# Recognition of a MerR-family regulator by a minibinder

The target is a MerR-family transcriptional regulator from Phenylobacterium.

Target sequence: MLGRRGETLHHLPRLGFADACRLFGMTPRALRFYEEKGLIEARRDRLNHRYYDGWTRQKLAWISRLRSVSLSLRDIRQVLEAEQRAGAGSQTALRKLLVRREELAKELAAVDALIPALQGETGGEAAAA

Its site is mostly helical, mixing arginines with tryptophans and leucines, and is bordered by a loop near the N-terminus. The binder has 63 residues and approaches with a leading loop and two helices.

Starting binder, the first lead: DDEENSPFSDSEQRYDARLLARFYREKAKEYPPGSPEARRNLRYARHYKRRARRILRRMRAAQ

Predicted structure:
């Protein structure tokens, strides 16, 4: 019997290991690594399967976003600690992202310097105008 | 539930709720339309969508 739907919604599903990997675009190895490094803590159900509560899920959301731009685990830990301690995760992340932006700008400049050099080598004889 | 007592900012809580709403909506597609599994996952998606809207209203009231 499908009783009161509001009561069914109070029994929200636990986010398991496979779903967490899928939700955050993480490999199983990466997720276990973050647990080993103490960035997150998994809980266990009655069958000893990992699941992640809302607090840990929000940490994983931070990790996912910051890893996508290659911030170090040390930097990510500092962001998580700043958020938990003082609600300053966004400020801390912004500072670190500004530094990362400068690093990426240097990488882009290096790529931009190489592209015309190689275009000259590959197209110089065929595309001489 | 304990998900509503997060120490994280409203912006982070909204991001999380929107991720879960999308996740359960996509997960429902893995089952036949109208099946108990599909309906259950769609209920979860609606719950998180409503949570995201509630958080957004809270953020706007604080501006």
């Amino acid at each position: 019997m499908l009783g009161r739907r509001g009561e069914t919604l109070h029994h929200l599903p636990r986010l398991g290991f496979a779903d967490a990997c899928r939700l955050f675009g993480m490999t199983p190895r990466a997720l276990r690594f973050y647990e080993e490094k103490g960035l997150i803590e998994a809980r266990r159900d009655r069958l000893n399967h990992r699941y992640y509560d809302g607090w840990t899920r929000q940490k994983l959301a931070w990790i996912s976003r910051l890893r996508s731009v290659s911030l170090s685990l040390r930097d990510i830990r500092q962001v998580l600690e700043a958020e938990q301690r003082a609600g300053a995760g966004s400020q801390t992340a912004l500072r670190k992202l500004l530094v990362r932006r400068e690093e990426l700008a240097k990488e882009l400049a290096a790529v931009d310097a190489l592209i015309p050099a190689l275009q000259g080598e590959t197209g110089g004889e065929a595309a001489a105008a | 539930d304990d998900e509503e007592n997060s120490p994280f900012s409203d912006s982070e809580q909204r991001y999380d709720a929107r991720l879960l709403a999308r996740f359960y909506r996509e997960k429902a597609k893995e089952y036949p339309p109208g099946s108990p599994e599909a309906r259950r996952n769609l209920r979860y998606a609606r719950h998180y969508k409503r949570r995201a809207r509630r958080i957004l209203r809270r953020m706007r009231a604080a501006q």

All structures and binding effects here are computed rather than measured, and may be mistaken.

## The leading loop and helical faces

The first mutant is E12R/Y44R. Binder E12 hydrogen-bonds to target W62 and pairs with R65, while binder Y44 rests on target L12 and P13. Predicted affinity falls sharply. No reliable pose emerges. An arginine facing target R65 may be repelled, though the lost tyrosine could also matter.

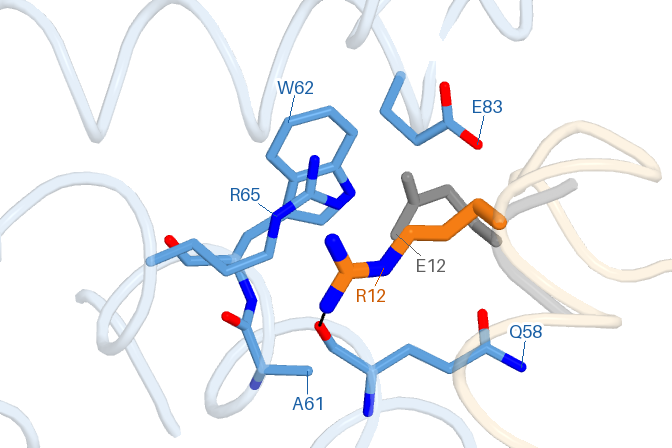
E12R near target W62, R65 and E83, with the old side chain gray, the new one orange and target residues blue. Here and below, any dashes link polar atoms that lie close in one sampled model; the text follows the consensus of the predictions, so the two can differ.

In F8S/F23K, binder F8 starts among target W55, Q58, K59, W62 and E83, and binder F23 against target D19, R22 and L23. The predicted verdict is much worse. The model cannot place this mutant with confidence, plausibly because polar side chains cannot replace the rings' broad nonpolar surfaces.

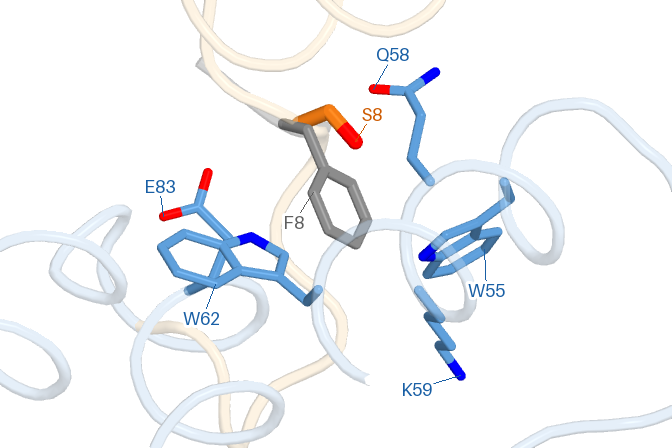
F8S laid onto the earlier pose, with target W55, Q58, K59, W62 and E83.

E12Q/F23L alters the binder's link to target W62 and R65 and its ring against target R22 and L23. When modeled, the complex is greatly destabilized. Its arrangement is uncertain, so the lost charge and the lost ring cannot be weighed separately.

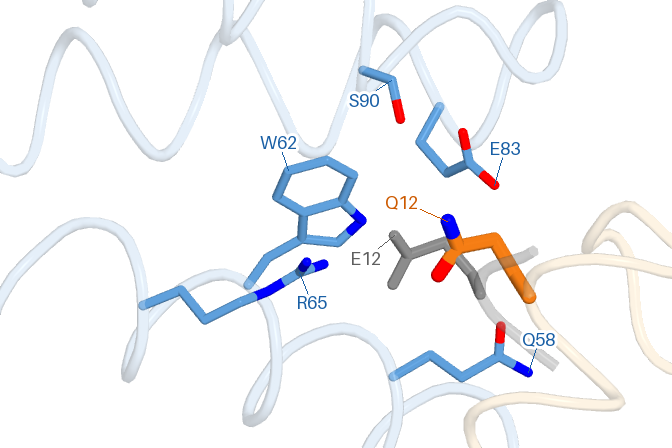
E12Q near target W62, R65 and E83.

P7V/H47R replaces a binder proline lying on target W55 and a histidine lying on target L12. It is predicted to weaken binding. Binder R47 keeps the L12 contact and hydrogen-bonds to the backbone of target H11, but binder V7 leaves W55. The pose shifts and binder S9 loses its hydrogen bond to target E83, perhaps because proline holds the loop in shape.

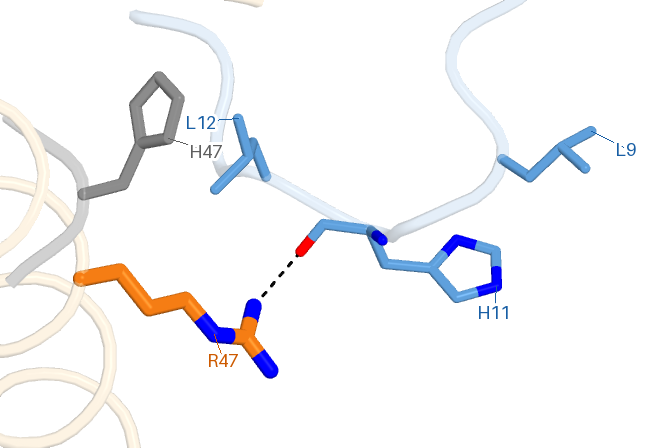
H47R beside target L9, H11 and L12.

F8R/R43F exchanges the binder ring beside target W55 and W62, along with an arginine that has no lasting target contact. Computed affinity drops steeply. No dependable pose is found. A positive charge near target K59 is a reasonable suspect, although both mutations may contribute.

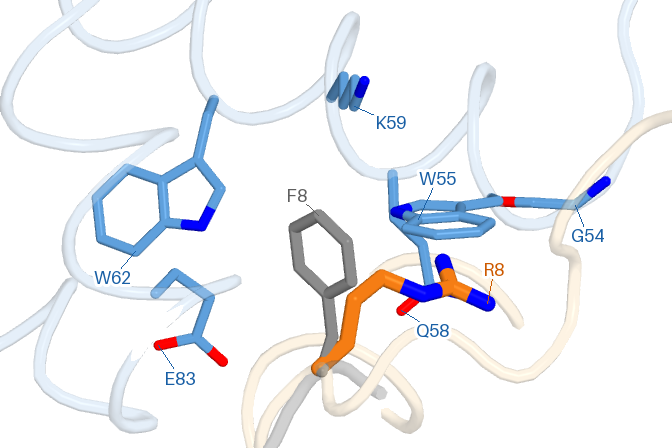
F8R laid onto the earlier pose, with target W55, K59 and W62.

In S9Y/L19Y, binder S9 begins with a backbone hydrogen bond to target E83, and binder L19 sits on target L23 and F24. The forecast is far worse. The mutant finds no convincing placement, and either bulky tyrosine might crowd a close-fitting surface.

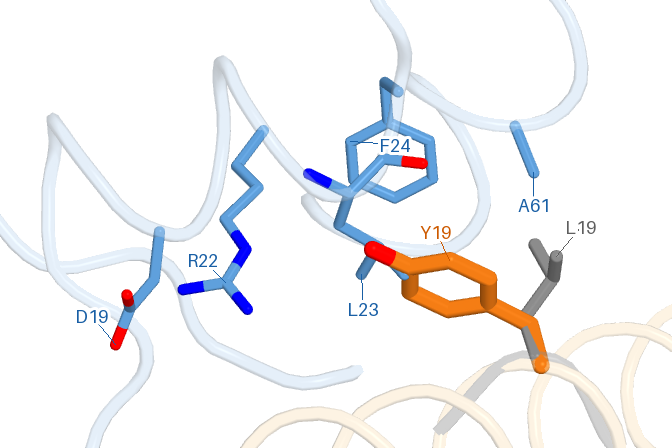
L19Y laid onto the earlier pose, near target L23, F24 and A61.

## The W62 site and the rim

E3T/E12S removes two binder salt bridges, from E3 to target R57 and from E12 to target R65. The modeled complex is stabilized, and this mutant becomes the current lead. Binder T3 lies against target W55, S12 hydrogen-bonds to target W62 and E83, and binder F8 gains contact with target Q84. Serine's hydroxyl can donate a hydrogen bond to E83, which a charged glutamate cannot, though this pair alone does not establish the cause.

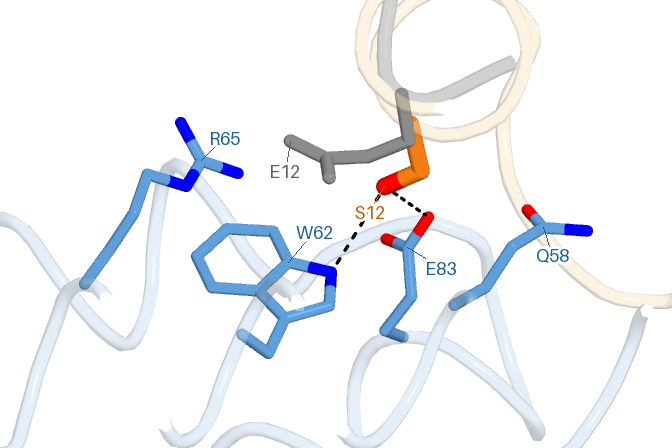
E12S near target W62, R65 and E83.

D2Y/H47M changes binder D2, now paired with target R57, and the histidine on target L12. It is expected to weaken binding greatly. Binder Y2 settles on target L9 and M47 still meets target L12. The new packing may be poor compensation for the lost salt bridge.

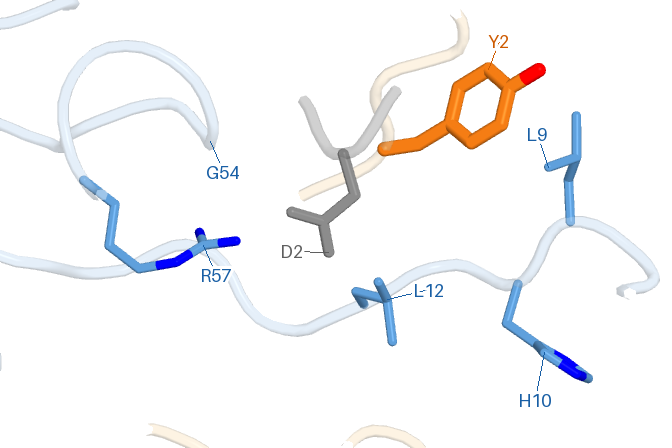
D2Y near target L9, G54 and R57.

E26D shortens a binder acid that makes no sustained contact with the target. Predicted affinity is about the same, and the current lead stays. Binder D26 is equally uninvolved, while binder D1 takes over from D2 at target R57, suggesting that this terminal pairing is loose.

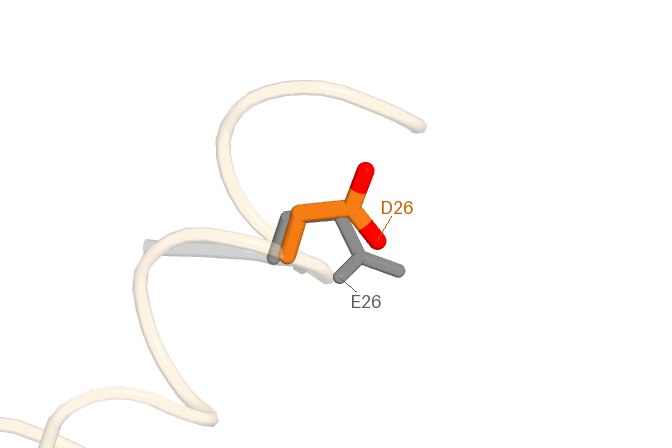
E26D, with no target residue near enough to draw.

R43G removes a binder side chain that only grazes target L9. The computed effect is essentially neutral, and the mutation is not kept. Binder G43 has no regular partner, and the arginine apparently adds little.

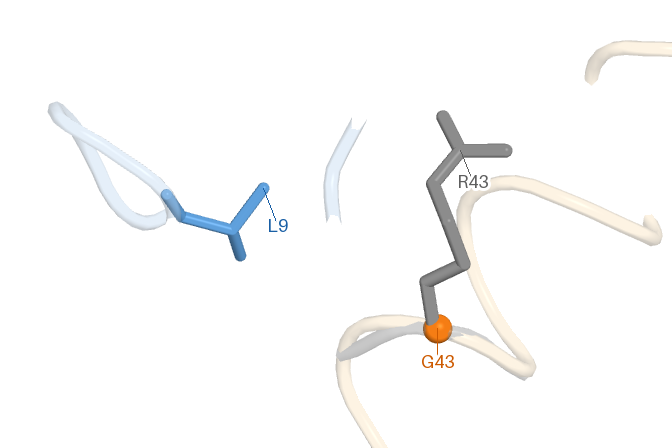
R43G beside target L9.

## The charged contacts of helix 1

D16E/E30D adjusts the length of two binder acids: D16 pairs with target R57 and touches Q58, while E30 pairs with target R22. In the model the complex becomes more stable, making this the current lead. Both salt bridges persist, and binder L20 replaces L19 against target L23. Altered reach may seat the helix better, but the contacts offer no clear explanation.

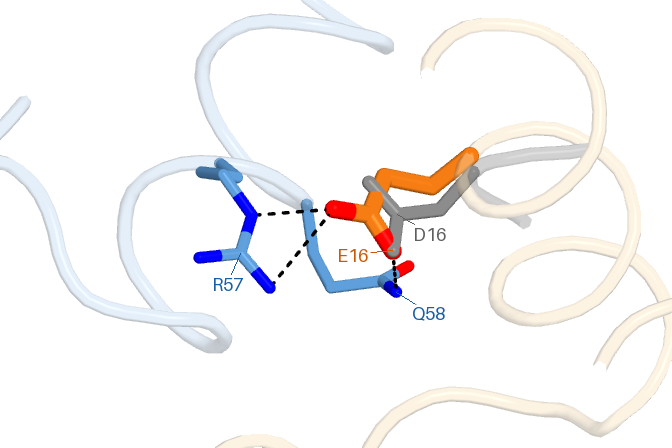
D16E with target R57 and Q58.

L20E puts an acid in place of a binder leucine lying on target L23 and R57. It strengthens predicted binding and is carried forward. Binder E20 forms a salt bridge with R57 and still touches L23, and binder E16 and L19 reach target A61. Binder D2 leaves R57, as does the like-charged binder R51. Glutamate probably suits this mixed surface because its methylenes can pack while its tip meets the arginine.

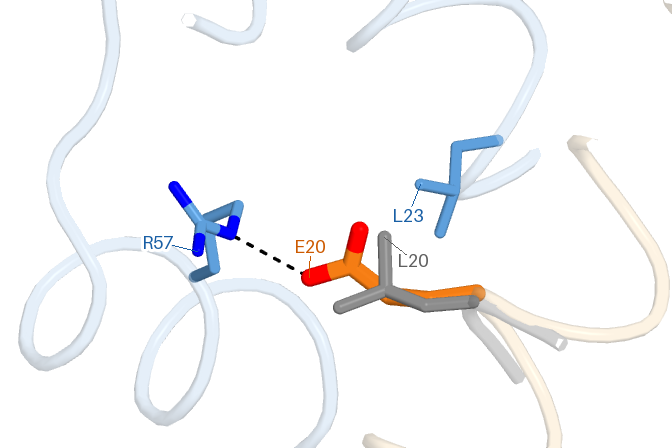
L20E with target L23 and R57.

D2K/K27L changes binder D2, now without a lasting partner, and binder K27, which pairs with target D19. Expected affinity declines steeply. Binder K2 stays unengaged and L27 merely brushes target R22. The broken salt bridge is the likelier cause, though added positive charge near a basic site may also hurt.

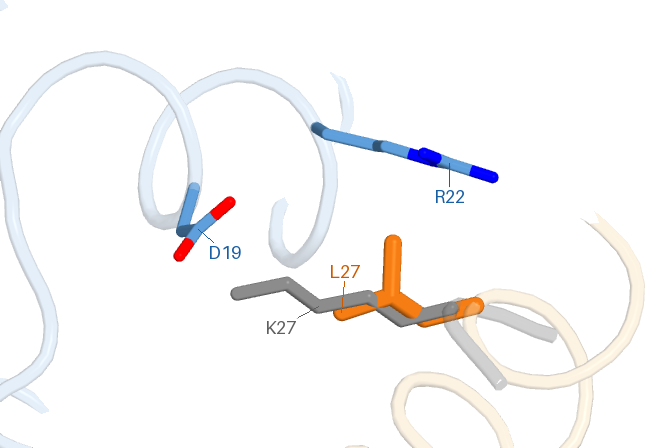
K27L near target D19 and R22.

## The tyrosine contacts and the W62 site

Y15H/Y48W replaces binder tyrosines resting on target A61 and R65 (Y15) and on target L12 (Y48). The prediction is much worse. Neither new ring holds a target contact, the pose shifts, and binder E16 loses its salt bridge to target R57. Histidine may be too small and polar, or tryptophan too bulky.

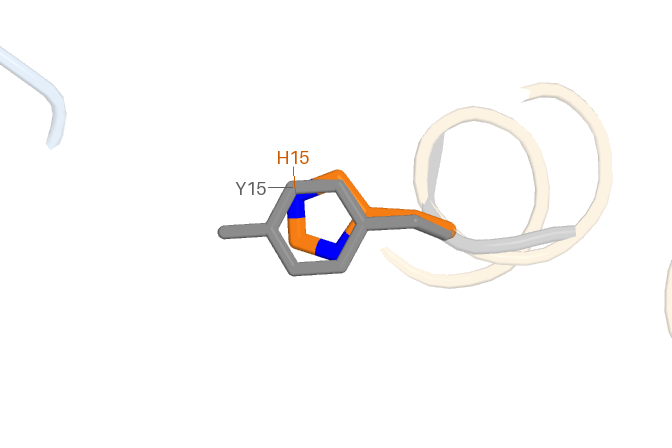
Y15H with the old binder laid onto the new pose, and no target residue near enough to draw.

D30E/Y48L alters the binder acid paired with target R22 and the ring on target L12. The modeled complex is practically unaffected, and the current lead stands. Both contacts survive, so position 48 seems not to need a ring. The tolerated return of E30 hints that D16E drives the earlier gain, without proving it.

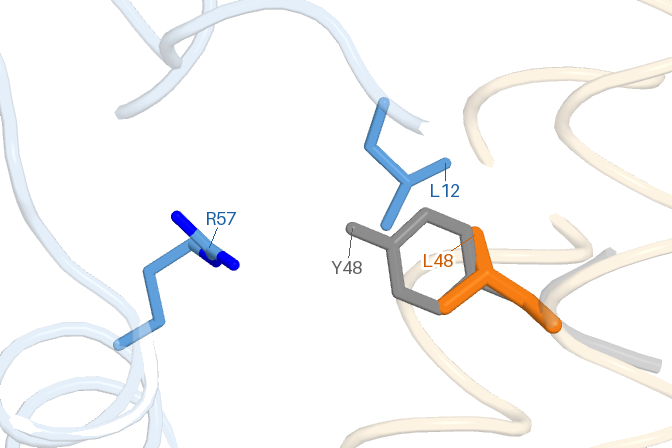
Y48L near target L12 and R57.

S12E restores the original glutamate where binder serine hydrogen-bonds to target W62 and E83. It is computed to weaken binding. The salt bridge to target R65 returns, but serine's hydrogen bonds disappear, as does one from binder S9 to E83. This lone reversal supports serine's part in the earlier gain, perhaps because glutamate and target E83 repel.

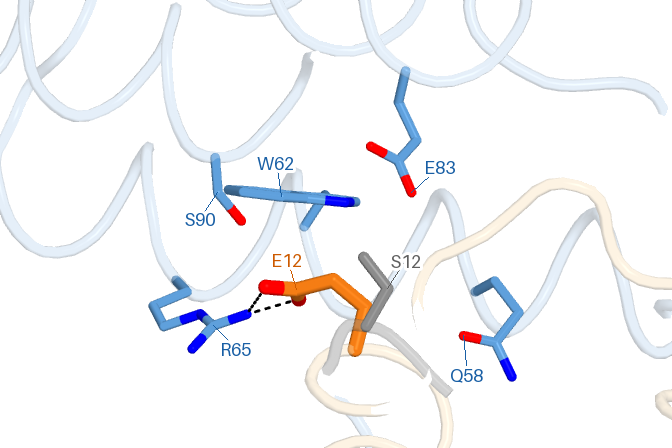
S12E near target W62, R65 and E83.

P7N/S12Y changes the binder proline on target W55 and the same serine between target W62 and E83. Predicted affinity worsens greatly. Binder N7 still touches W55, and Y12 lies against W62 and E83 without hydrogen-bonding to either. Tyrosine probably carries its hydroxyl too far out, and the loop may also miss its proline.

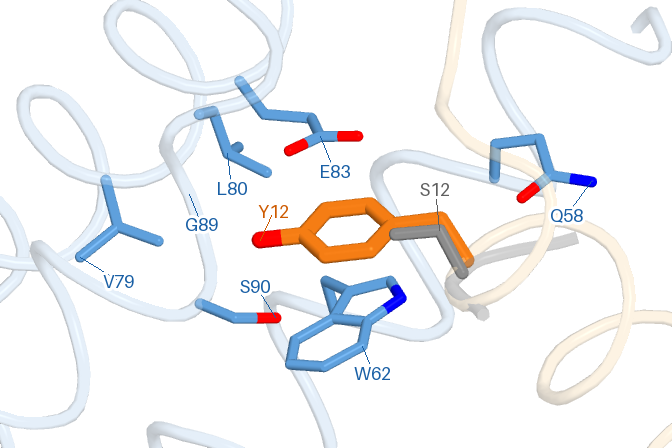
S12Y near target W62, L80 and E83.

## The assembled interface

The best design carries E3T/E12S/D16E/L20E/E30D. It is predicted to bind far better than the starting binder, with a confidently modeled interface.

Final sequence: DDTENSPFSDSSQRYEARLEARFYREKAKDYPPGSPEARRNLRYARHYKRRARRILRRMRAAQ

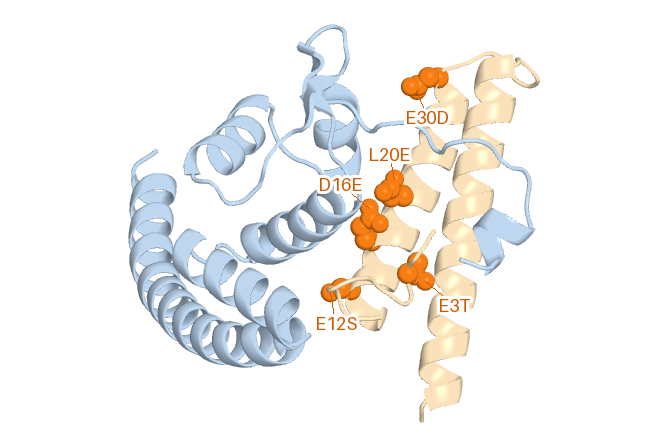
The final complex, with the target pale blue, the binder pale orange and the changed side chains as orange spheres.

The predictions favor a small hydrogen-bonding residue at binder position 12, serving target W62 and E83, and glutamates at binder 16 and 20 around target R57. They favor keeping lysine at binder 27 for target D19 and an acid of either length at binder 30 for target R22.

The favored nonpolar contacts are binder P7 and F8 at target W55, binder Y15 at target A61 and R65, and binder L19 and F23 around target L23. Binder Y44, H47 and Y48 cover target L12 and P13, with leucine tolerated at 48. The case for retaining these residues rests on paired mutations, so their individual importance is uncertain.

Binder positions 26 and 43 appear permissive. The models argue against long or bulky side chains at 12, polar replacements for F8 and F23, and giving up a salt bridge merely for more hydrophobic surface.